The target is a Mur ligase C-terminal domain-containing protein from Planctomycetota.

Target sequence: MHTVELLHQATELARTMGYEIREEWLGGTGGGSCEFGGKRWIFLDLGHNPLERLENMTDVLCQDPAIHLIELPDPLRKLWGIGKVG

Starting antibody Fv, numbered sequentially along each chain: VH: EVQLVESGGGLVKPGGSLRLSCAASGFNLRLHSMHWVRQTPEKRLEWVATIRSLSGRTYFPDSVKGRFTISRDNAKNSLYLQMNSLRAEDTAVYYCARWGPPTTPSSSSGMDVWGQGTTVTVSS VL: DIVMTQTPLSLSVTPGQPASISCKSSQRVKQLGIFSNLNWYLQKPGQSPQLLIYYGSRRASGVPDRFSGSGSGTDFTLKISRVEAEDVGVYYCMQHTYSSYTFGGGTKVEIK

Computed backbone of the complex, before any changes:
């Protein structure tokens, strides 16, 4: 599974979990997650490569308690070693 | 229960080497950014190493760059700090710390779990 | 390199009275939207540091609402609305990016 494909899956999962995704040029200083305006945001740094962006998604999604209540795509389940199996 | 336990501290002469270990329990270490932070005798806190969750990239301040390395063993759920060419100013209590999760609505973005520390003394 | 400067270096506070700690950075602290990448930590006597505040203003889990953080850019403040005996210790601010972490010098809070 290529990193870009994993990032696509993680992005779709984040939206399913209720996150809004915003890509901004942050100069490689990295993205993050925040809550603003009643919405939960994930910021991805346009200065980061696909692996670094996937890492940001991992840092947010794997640590949200809701991750344990949903069925994960097999590639993400294997990448993270968590979640339910279908 | 989430826990970090450091070990491997001790007395070492200048120019010597020491390897610190940090055993993690209650969470999967490989899914978190992990850090070493030291506290000097003057009670100042200084970050000394980071290893990122997926990329495994490592970062260090200039004060220790080239002398310290950080690594992990995912099978043992353990973090390590290799310290070489030790100097008197490296004398400190060394903590390992987990970068904590943003969880909604109580998302956190900081070092949310710390060990109890292990003492390193560098002296003649 | 970013430098984080805390004032005062120490405070002695009568129980029930407010306390205020300043943290100033030599450069603008990174933001995500309106949230600054700034933490506050408390180290109680004989304990490891514990996270109090993240994003400049958000309380970590289990932190009482008498603690509040504010500020942006280069100027940040931690306030304790009514200091209690359990609040004694050293308070540290910290700025962070993907690859760099810098603590302030600390502020010791003690009870008069």
């Amino acid at each position: 599974m290529h990193t870009v494909e994993l990032l696509h899956q993680a992005t779709e999962l984040a939206r399913t979990m209720g996150y809004e995704i915003r890509e901004e040029w942050l100069g490689g200083t990295g993205g993050g997650s925040c809550e603003f305006g009643g919405k939960r945001w994930i910021f991805l740094d346009l200065g980061h490569n696909p692996l670094e962006r996937l890492e940001n998604m991992t840092d947010v999604l794997c640590q949200d308690p809701a991750i344990h209540l949903i069925e994960l795509p097999d590639p993400l389940r294997k990448l993270w070693g968590i979640g339910k199996v279908g | 229960e989430v826990q970090l336990v450091e070990s491997g501290g001790g007395l070492v002469k200048p120019g010597g080497s020491l390897r610190l270990s940090c055993a993690a329990s209650g969470f999967n270490l490989r899914l978190h950014s992990m850090h070493w932070v030291r506290q000097t005798p003057e009670k100042r806190l200084e970050w000394v190493a980071t290893i990122r969750s997926l990329s495994g990239r490592t970062y260090f301040p200039d004060s220790v760059k080239g002398r310290f390395t950080i690594s992990r063993d995912n099978a043992k759920n353990s973090l390590y700090l290799q310290m070489n060419s030790l100097r008197a100013e490296d004398t400190a209590v060394y903590y390992c710390a987990r970068w904590g999760p943003p969880t909604t609505p109580s998302s956190s973005s900081g070092m949310d779990v710390w060990g109890q520390g292990t003492t390193v003394t560098v002296s003649s | 390199d970013i430098v984080m400067t805390q004032t005062p270096l120490s405070l002695s506070v009568t129980p029930g009275q407010p306390a205020s700690i300043s943290c100033k950075s030599s450069q603008r602290v990174k933001q995500l939207g309106i949230f600054s990448n700034l933490n506050w930590y408390l180290q109680k006597p004989g304990q490891s540091p514990q996270l109090l505040i993240y994003y400049g203003s958000r309380r970590a889990s289990g932190v009482p609402d008498r603690f509040s953080g504010s500020g942006s850019g280069t100027d940040f403040t931690l306030k304790i609305s009514r200091v209690e005996a359990e609040d004694v210790g050293v308070y540290y601010c910290m700025q962070h990016t993907y690859s760099s972490y810098t603590f302030g010098g600390g502020t010791k809070v003690e009870i008069k």

All structures here are models, and every statement about binding is a prediction drawn from them, not a measurement.

The first variant carries light I34A and Y55T. Light I34 rests on target F36, while light Y55 lies against target S33 and C34 and hydrogen-bonds to the S33 backbone. The pair is predicted to destabilize the complex severely, so the starting design remains the baseline. Neither shorter side chain keeps a steady contact, and light K30 and Y98 lose their packing on target T29 and G30, respectively. The light chain probably needs more reach to cover this target strand.

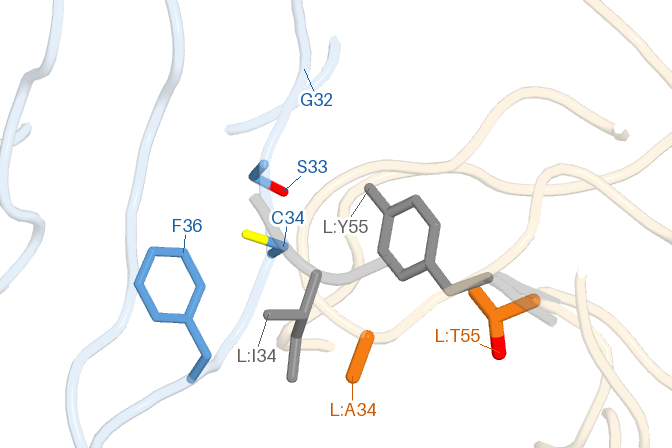
Light I34A and Y55T beside target S33, C34 and F36, with old side chains in gray, new ones in orange and target residues in blue. Throughout, dashed lines are the polar contacts of just the one model drawn; the description keeps to bonds found in a majority of the models.

Along the same strand, light F35L replaces a ring lying on target C34, and light R58E replaces an arginine bonded to the target E35 backbone. This variant is computed to be highly unfavorable. No reliable binding arrangement emerges, so its contacts cannot be read, although a glutamate could not donate that hydrogen bond and might repel target E35.

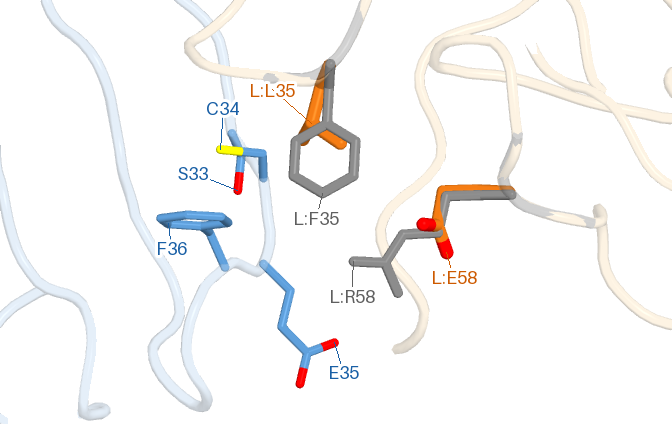
Light F35L and R58E, overlaid on the baseline pose, near target S33, C34, E35 and F36.

Heavy S55T and G56L alter CDR-H2, where the serine touches target L51 and hydrogen-bonds to E55 through both backbone and side chain, and the glycine only grazes target E55. The variant is predicted to bind more tightly and becomes the baseline. Heavy T55 keeps both bonds and packs against target L51, E52 and E55, while heavy L56 stays peripheral. Heavy L54 trades target T58 and L79 for L51. Threonine's extra methyl group plausibly improves the fit without sacrificing the hydroxyl, though the two mutations are not tested apart.

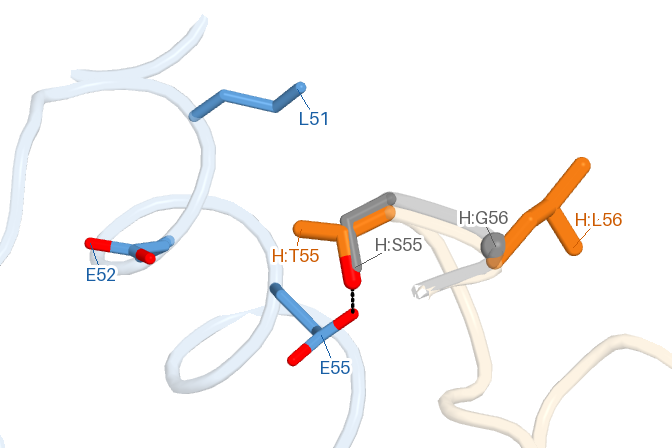
Heavy S55T and G56L beside target L51, E52 and E55.

Heavy R52L replaces an arginine that lies against target E55 and forms salt bridges with E55 and D59. This single mutation is predicted to diminish binding sharply, and the model no longer places the antibody with confidence. The likely cause is that leucine offers neither charge nor hydrogen bonds to two carboxylates on neighboring turns of the target helix.

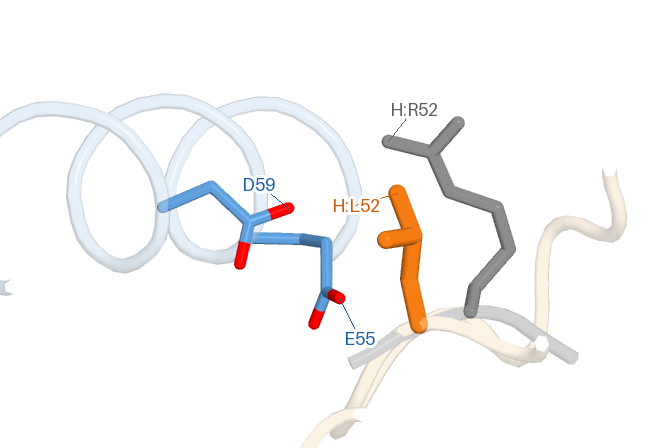
Heavy R52L with target E55 and D59.

The next variant combines heavy H32S and T103V with light G56A and T97D. Heavy H32 packs against and hydrogen-bonds to target Q63, light T97 touches target T29, and the other two residues have no lasting contact. The set is predicted to stabilize the complex, and all four mutations enter the baseline. Heavy V103 now sits on target V60 and D64, with its backbone bonded to R40. Heavy S32 retains the bond to target Q63, light D97 only brushes target T29, and light A56 stays clear. Heavy L54 also returns to target T58 and L79. The new CDR-H3 foothold is a plausible explanation, but its share cannot be separated here.

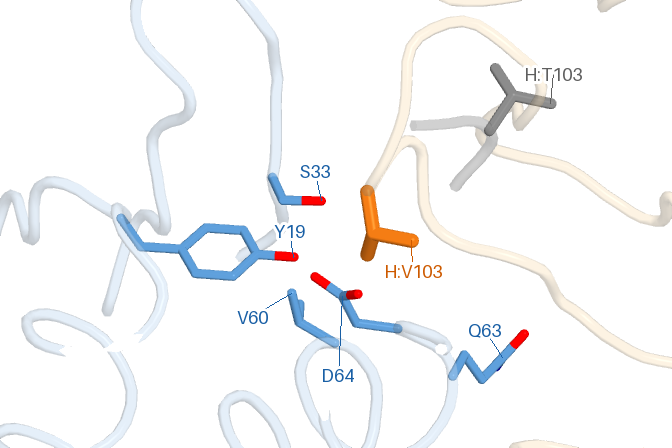
Heavy T103V near target V60, Q63 and D64, with the previous antibody overlaid on the new pose.

Heavy G100E replaces a glycine that skims target Q63, and light L32Q replaces a leucine lying on target G31, G32 and F43. The variant is predicted to bind more weakly. Heavy E100 gains no partner, whereas light Q32 contacts target L26, G30, G31 and F43 and bonds to the G31 backbone. Further contacts appear elsewhere, so the contacts do not explain the decline; stripping water from the new polar groups may be costly.

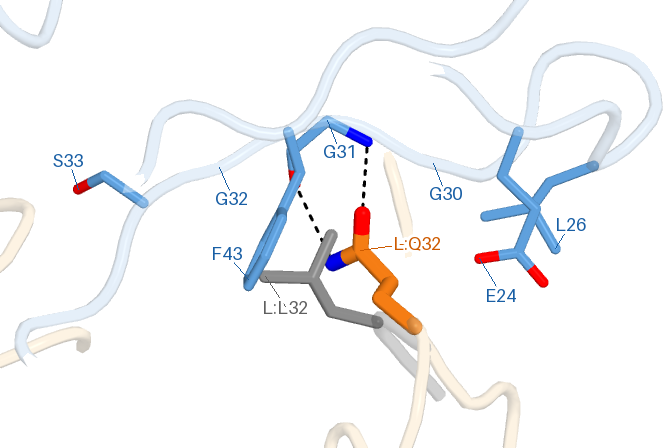
Light L32Q among target L26, G30, G31, G32 and F43.

Heavy R30G is paired with light K30R. The heavy-chain arginine leans on target W80 and hydrogen-bonds to the backbone of L79 and W80, while the lysine scarcely reaches target T29. The combination is computed to be strongly unfavorable. Light R30 settles on target T29, but heavy G30 disengages, and heavy V103 loses its hold on target R40 and V60. The penalty may reflect two heavy-chain loops loosening together.

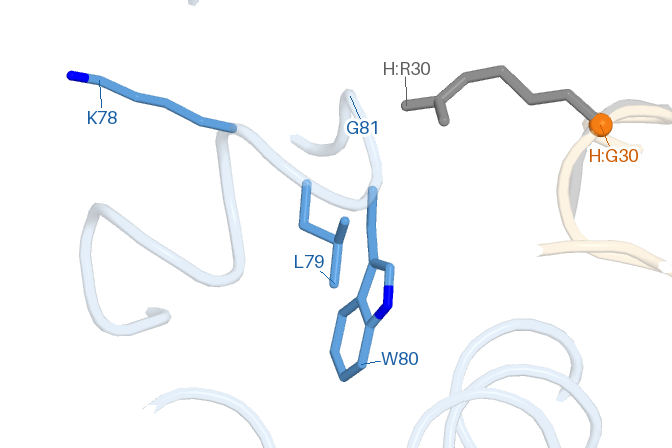
Heavy R30G beside target K78, L79, W80 and G81.

Heavy L31I exchanges a leucine nestled among target T58, C62 and W80 for its isomer. The mutation is predicted to destabilize the complex greatly. Isoleucine touches the same residues, yet heavy R30 loses its bond to target W80, heavy S32 its bond to target Q63, and heavy P101 its packing on target V60. Branching closer to the backbone probably displaces the loop, suggesting that shape matters here as well as hydrophobicity.

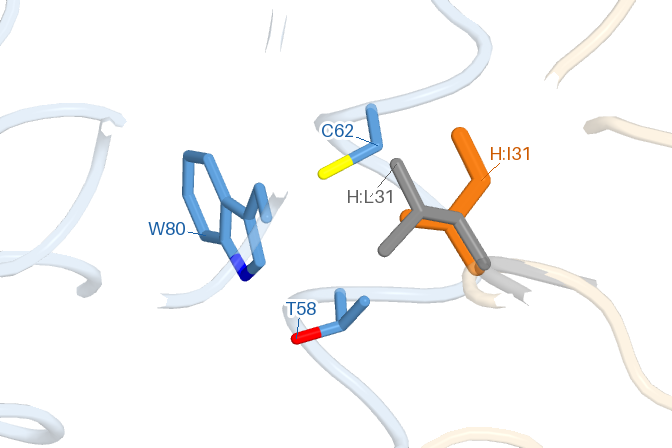
Heavy L31I among target T58, C62 and W80.

Another variant joins heavy R30V and S53N to light R58Y and D97L. In the baseline, heavy R30 engages target L79 and W80, heavy S53 bonds to target D59, light R58 bonds to the target E35 backbone, and light D97 grazes target T29. The variant is predicted to bind far more weakly. Heavy V30 and light L97 make no steady contact, light Y58 preserves the backbone bond, and heavy N53 turns to target E55. Heavy L54 leaves target T58 and L79, and heavy V103 loses its bond to target R40. A shifted CDR-H2 may contribute, though no one mutation can be blamed.

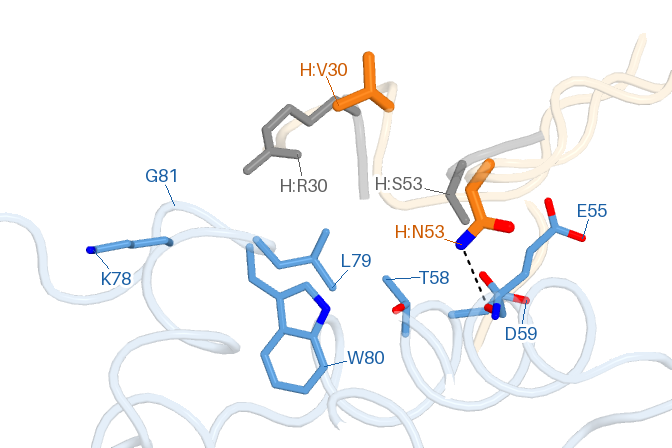
Heavy S53N and R30V near target E55, T58, D59, L79 and W80.

Heavy R30G is next combined with heavy V103T, removing the arginine at target L79 and W80 and restoring threonine where valine meets target R40, V60 and D64. The pair is predicted to diminish binding. Heavy G30 again detaches, but heavy T103 keeps the valine's contacts, adds packing on target Q63 and bonds through its backbone to target Y19. This foothold therefore does not require valine. The cost could come from the missing arginine or from setting a hydroxyl against nonpolar target V60.

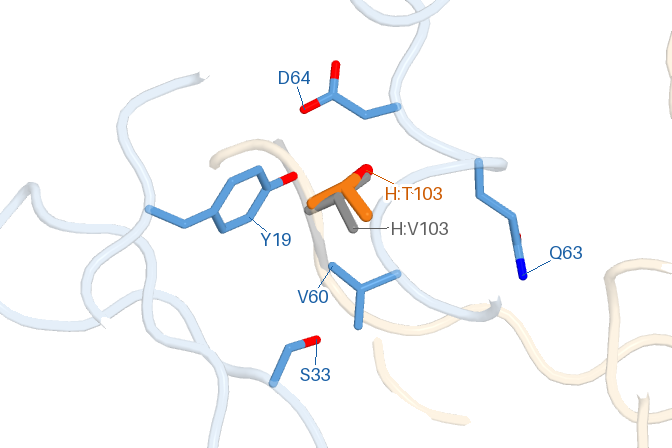
Heavy V103T near target Y19, V60, Q63 and D64.

Heavy P101Y replaces a CDR-H3 proline resting on target V60 and Q63. The mutation is predicted to boost binding and is carried into the baseline. The tyrosine spans target G32 and S33 on the strand and D59 and V60 on the helix, and its backbone bonds to target Q63. Heavy V103 also reaches that glutamine, while heavy S32 gives up its bond to it. The ring probably fills space between strand and helix, and replacing proline frees a backbone NH for hydrogen bonding.

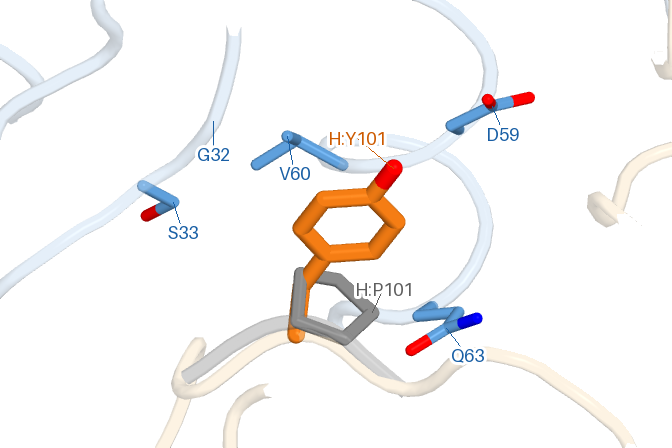
Heavy P101Y among target G32, S33, D59, V60 and Q63.

Heavy R30K and S32G change an arginine bonded to the backbone of target L79 and W80 and a serine now only brushing target D59 and Q63. The variant is computed to be roughly neutral, and the baseline stands. Heavy K30 and G32 make only glancing contacts, while the backbone of light G33 gains a bond to target E24. Either that bond compensates or the old side chains contribute little in this setting.

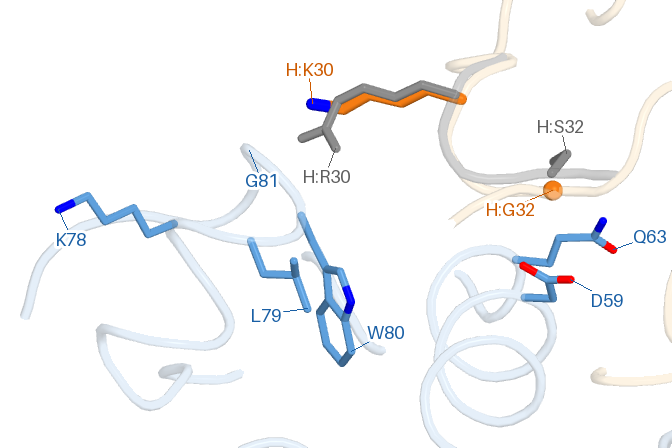
Heavy R30K and S32G near target D59, Q63, L79 and W80.

Heavy R30S alone replaces the same arginine, with its bonds to target L79 and W80. Predicted binding is essentially unchanged, and the mutation is not adopted. The serine has no steady partner, but heavy S32 recovers its bond to target Q63. The arginine thus appears dispensable in this baseline. Earlier losses involving it may have come from the accompanying mutations, or it may have mattered more before heavy Y101 was present.

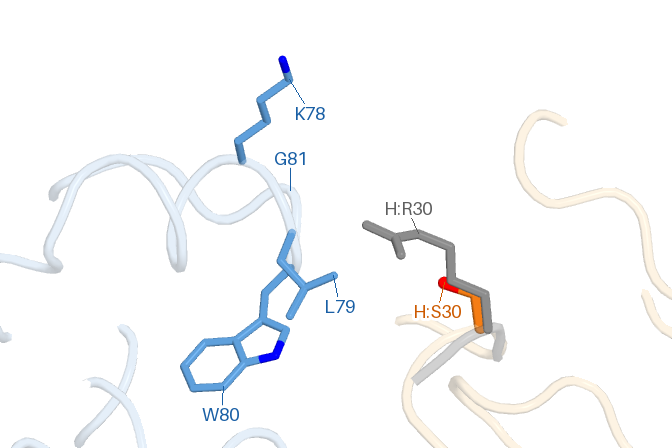
Heavy R30S beside target K78, L79, W80 and G81.

Heavy L54W and G100I both add bulk. The leucine lies against target L54, E55, T58 and L79 with its backbone bonded to E55, and the glycine skims target Q63. The pair is predicted to destabilize the complex substantially. Heavy I100 packs against target Q63, and heavy W54 keeps the leucine's partners except target E55. Neighboring heavy T55 loses its packing on target L51 and E52 and its backbone bond to E55, suggesting that the large indole pries CDR-H2 away from the helix.

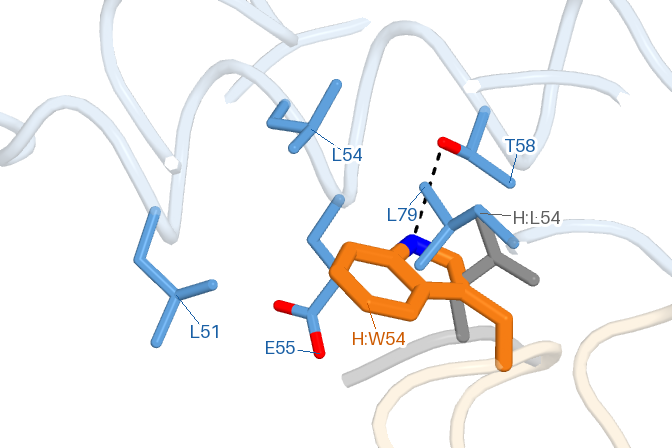
Heavy L54W near target L51, L54, E55, T58 and L79, with the baseline antibody overlaid on the new pose.

Heavy R52H, R57K and V103Y are introduced with light R58Y. Heavy R52 forms salt bridges with target E55 and D59, and heavy R57 with target E52; heavy V103 contacts target R40, V60, Q63 and D64, and light R58 bonds to the target E35 backbone. The variant is computed to be very unfavorable and yields no trustworthy pose. Histidine is shorter than arginine and mostly uncharged, so lost salt bridges would fit the result for heavy R52L, although the other mutations may add to the damage.

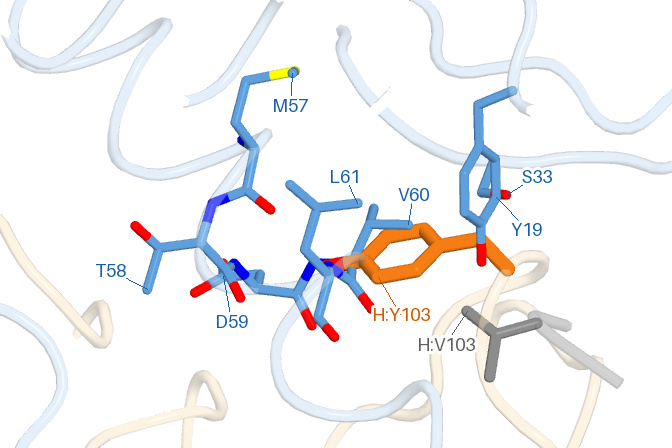
Heavy V103Y, overlaid on the baseline pose, near target Y19, S33, D59 and V60.

Heavy S32Y and T55Y replace a serine at the edge of target D59 and Q63 and a threonine that fits against target L51, E52 and E55 while bonding to E55. The variant is predicted to bind more weakly. Heavy Y32 gains packing on target Q63, but heavy Y55 retains only target L51, and heavy L54 also loses its backbone bond to target E55. New contacts elsewhere apparently fail to repay the broken hydrogen bonds around this glutamate.

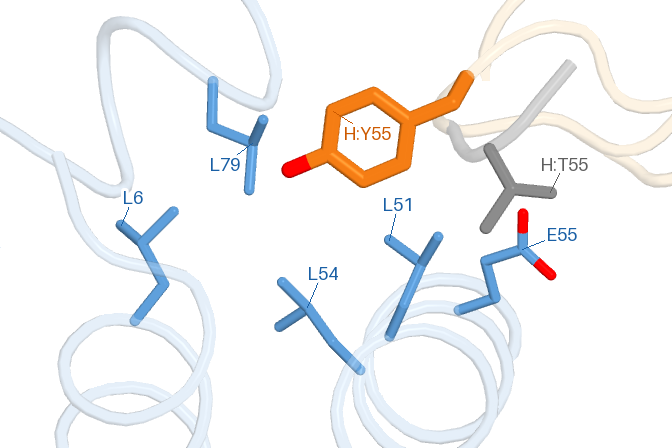
Heavy T55Y near target L51, L54, E55 and L79, with the baseline antibody overlaid on the new pose.

Heavy L56R and Y101W accompany light Y55H and Y98H. Heavy L56 grazes target E55, and heavy Y101 bridges the target strand and helix. Light Y55 engages target S33 and C34, and light Y98 engages target T29, H48 and E55. The set is predicted to leave stability about the same and is not retained. Heavy W101 reproduces the tyrosine's contacts, and heavy R56 remains marginal. Light H55 keeps only target C34, while light H98 moves to bond with the backbone of target G30 and G31. Gains and losses may balance, with either large ring apparently fitting at heavy 101.

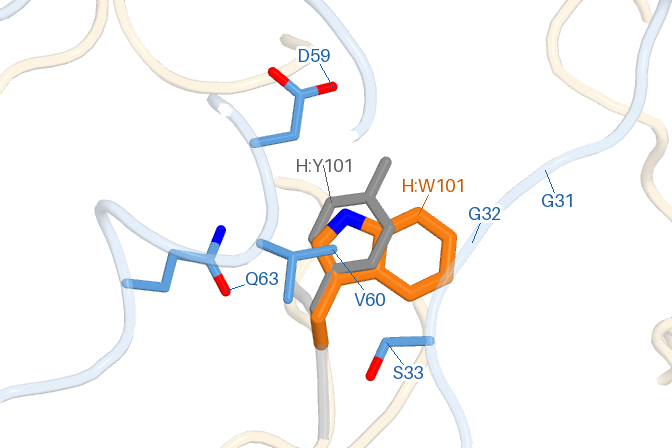
Heavy Y101W among target G32, S33, D59, V60 and Q63.

Heavy L54T, Y101N and V103K are combined with light R58Y. The leucine covers target L54, E55, T58 and L79, the tyrosine spans target G32, S33, D59 and V60, the valine rests on target V60, Q63 and D64, and the arginine bonds to the target E35 backbone. These mutations are predicted to diminish binding drastically. With no dependable pose, the cause is uncertain, but making three packing side chains smaller or more polar probably removes much of the nonpolar interface.

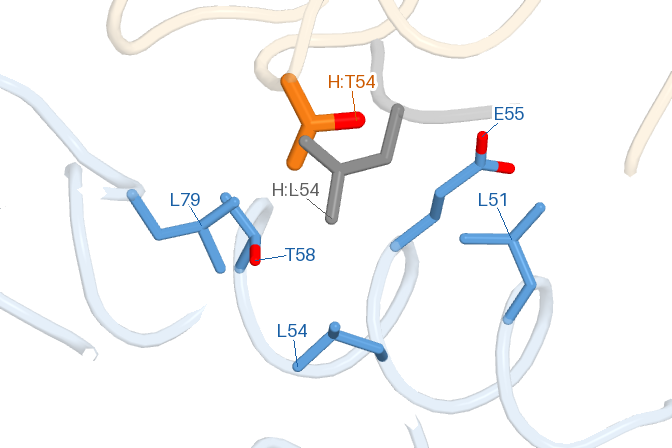
Heavy L54T near target L51, L54, E55, T58 and L79.

The best design overall carries heavy H32S, S55T, G56L, P101Y and T103V with light G56A and T97D, and is predicted to bind far more tightly than the starting antibody.

Final sequence: VH: EVQLVESGGGLVKPGGSLRLSCAASGFNLRLSSMHWVRQTPEKRLEWVATIRSLTLRTYFPDSVKGRFTISRDNAKNSLYLQMNSLRAEDTAVYYCARWGYPVTPSSSSGMDVWGQGTTVTVSS VL: DIVMTQTPLSLSVTPGQPASISCKSSQRVKQLGIFSNLNWYLQKPGQSPQLLIYYASRRASGVPDRFSGSGSGTDFTLKISRVEAEDVGVYYCMQHDYSSYTFGGGTKVEIK

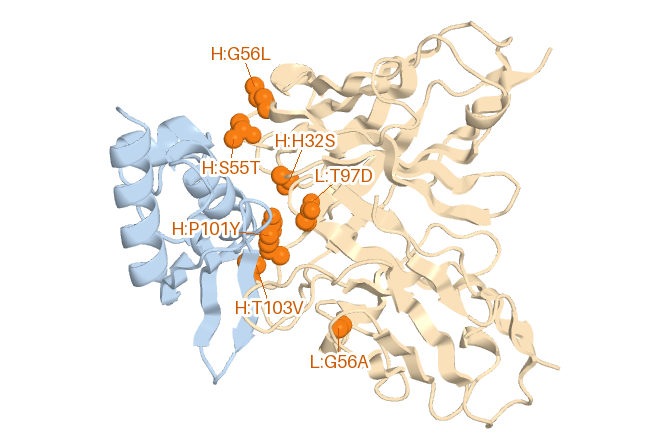
The final complex, with the target in pale blue, the antibody in pale orange and side chains that differ from the start as orange spheres.

The predictions favor a binder that holds the target's acidic helix and adjacent strand together. On the helix, they favor arginine at heavy 52 for target E55 and D59, leucine at heavy 31 and 54 for the nonpolar surface toward target L79 and W80, and a small hydroxyl-bearing residue such as threonine at heavy 55. Heavy S53 and R57 complete the polar network, although neither is varied alone. A large aromatic residue at heavy 101 links helix to strand, with heavy V103 beside it on target V60. Evidence from combined mutations supports keeping nonpolar light L32, I34 and F35 over the target strands, with a ring at light 55 and a hydrogen-bond donor at light 58. Heavy 30 tolerates lysine or serine in the final design. The predictions argue against removing the charge at heavy 52, substituting isoleucine at heavy 31, placing bulky rings at heavy 54 or 55, and exchanging the main packing residues for small or polar ones.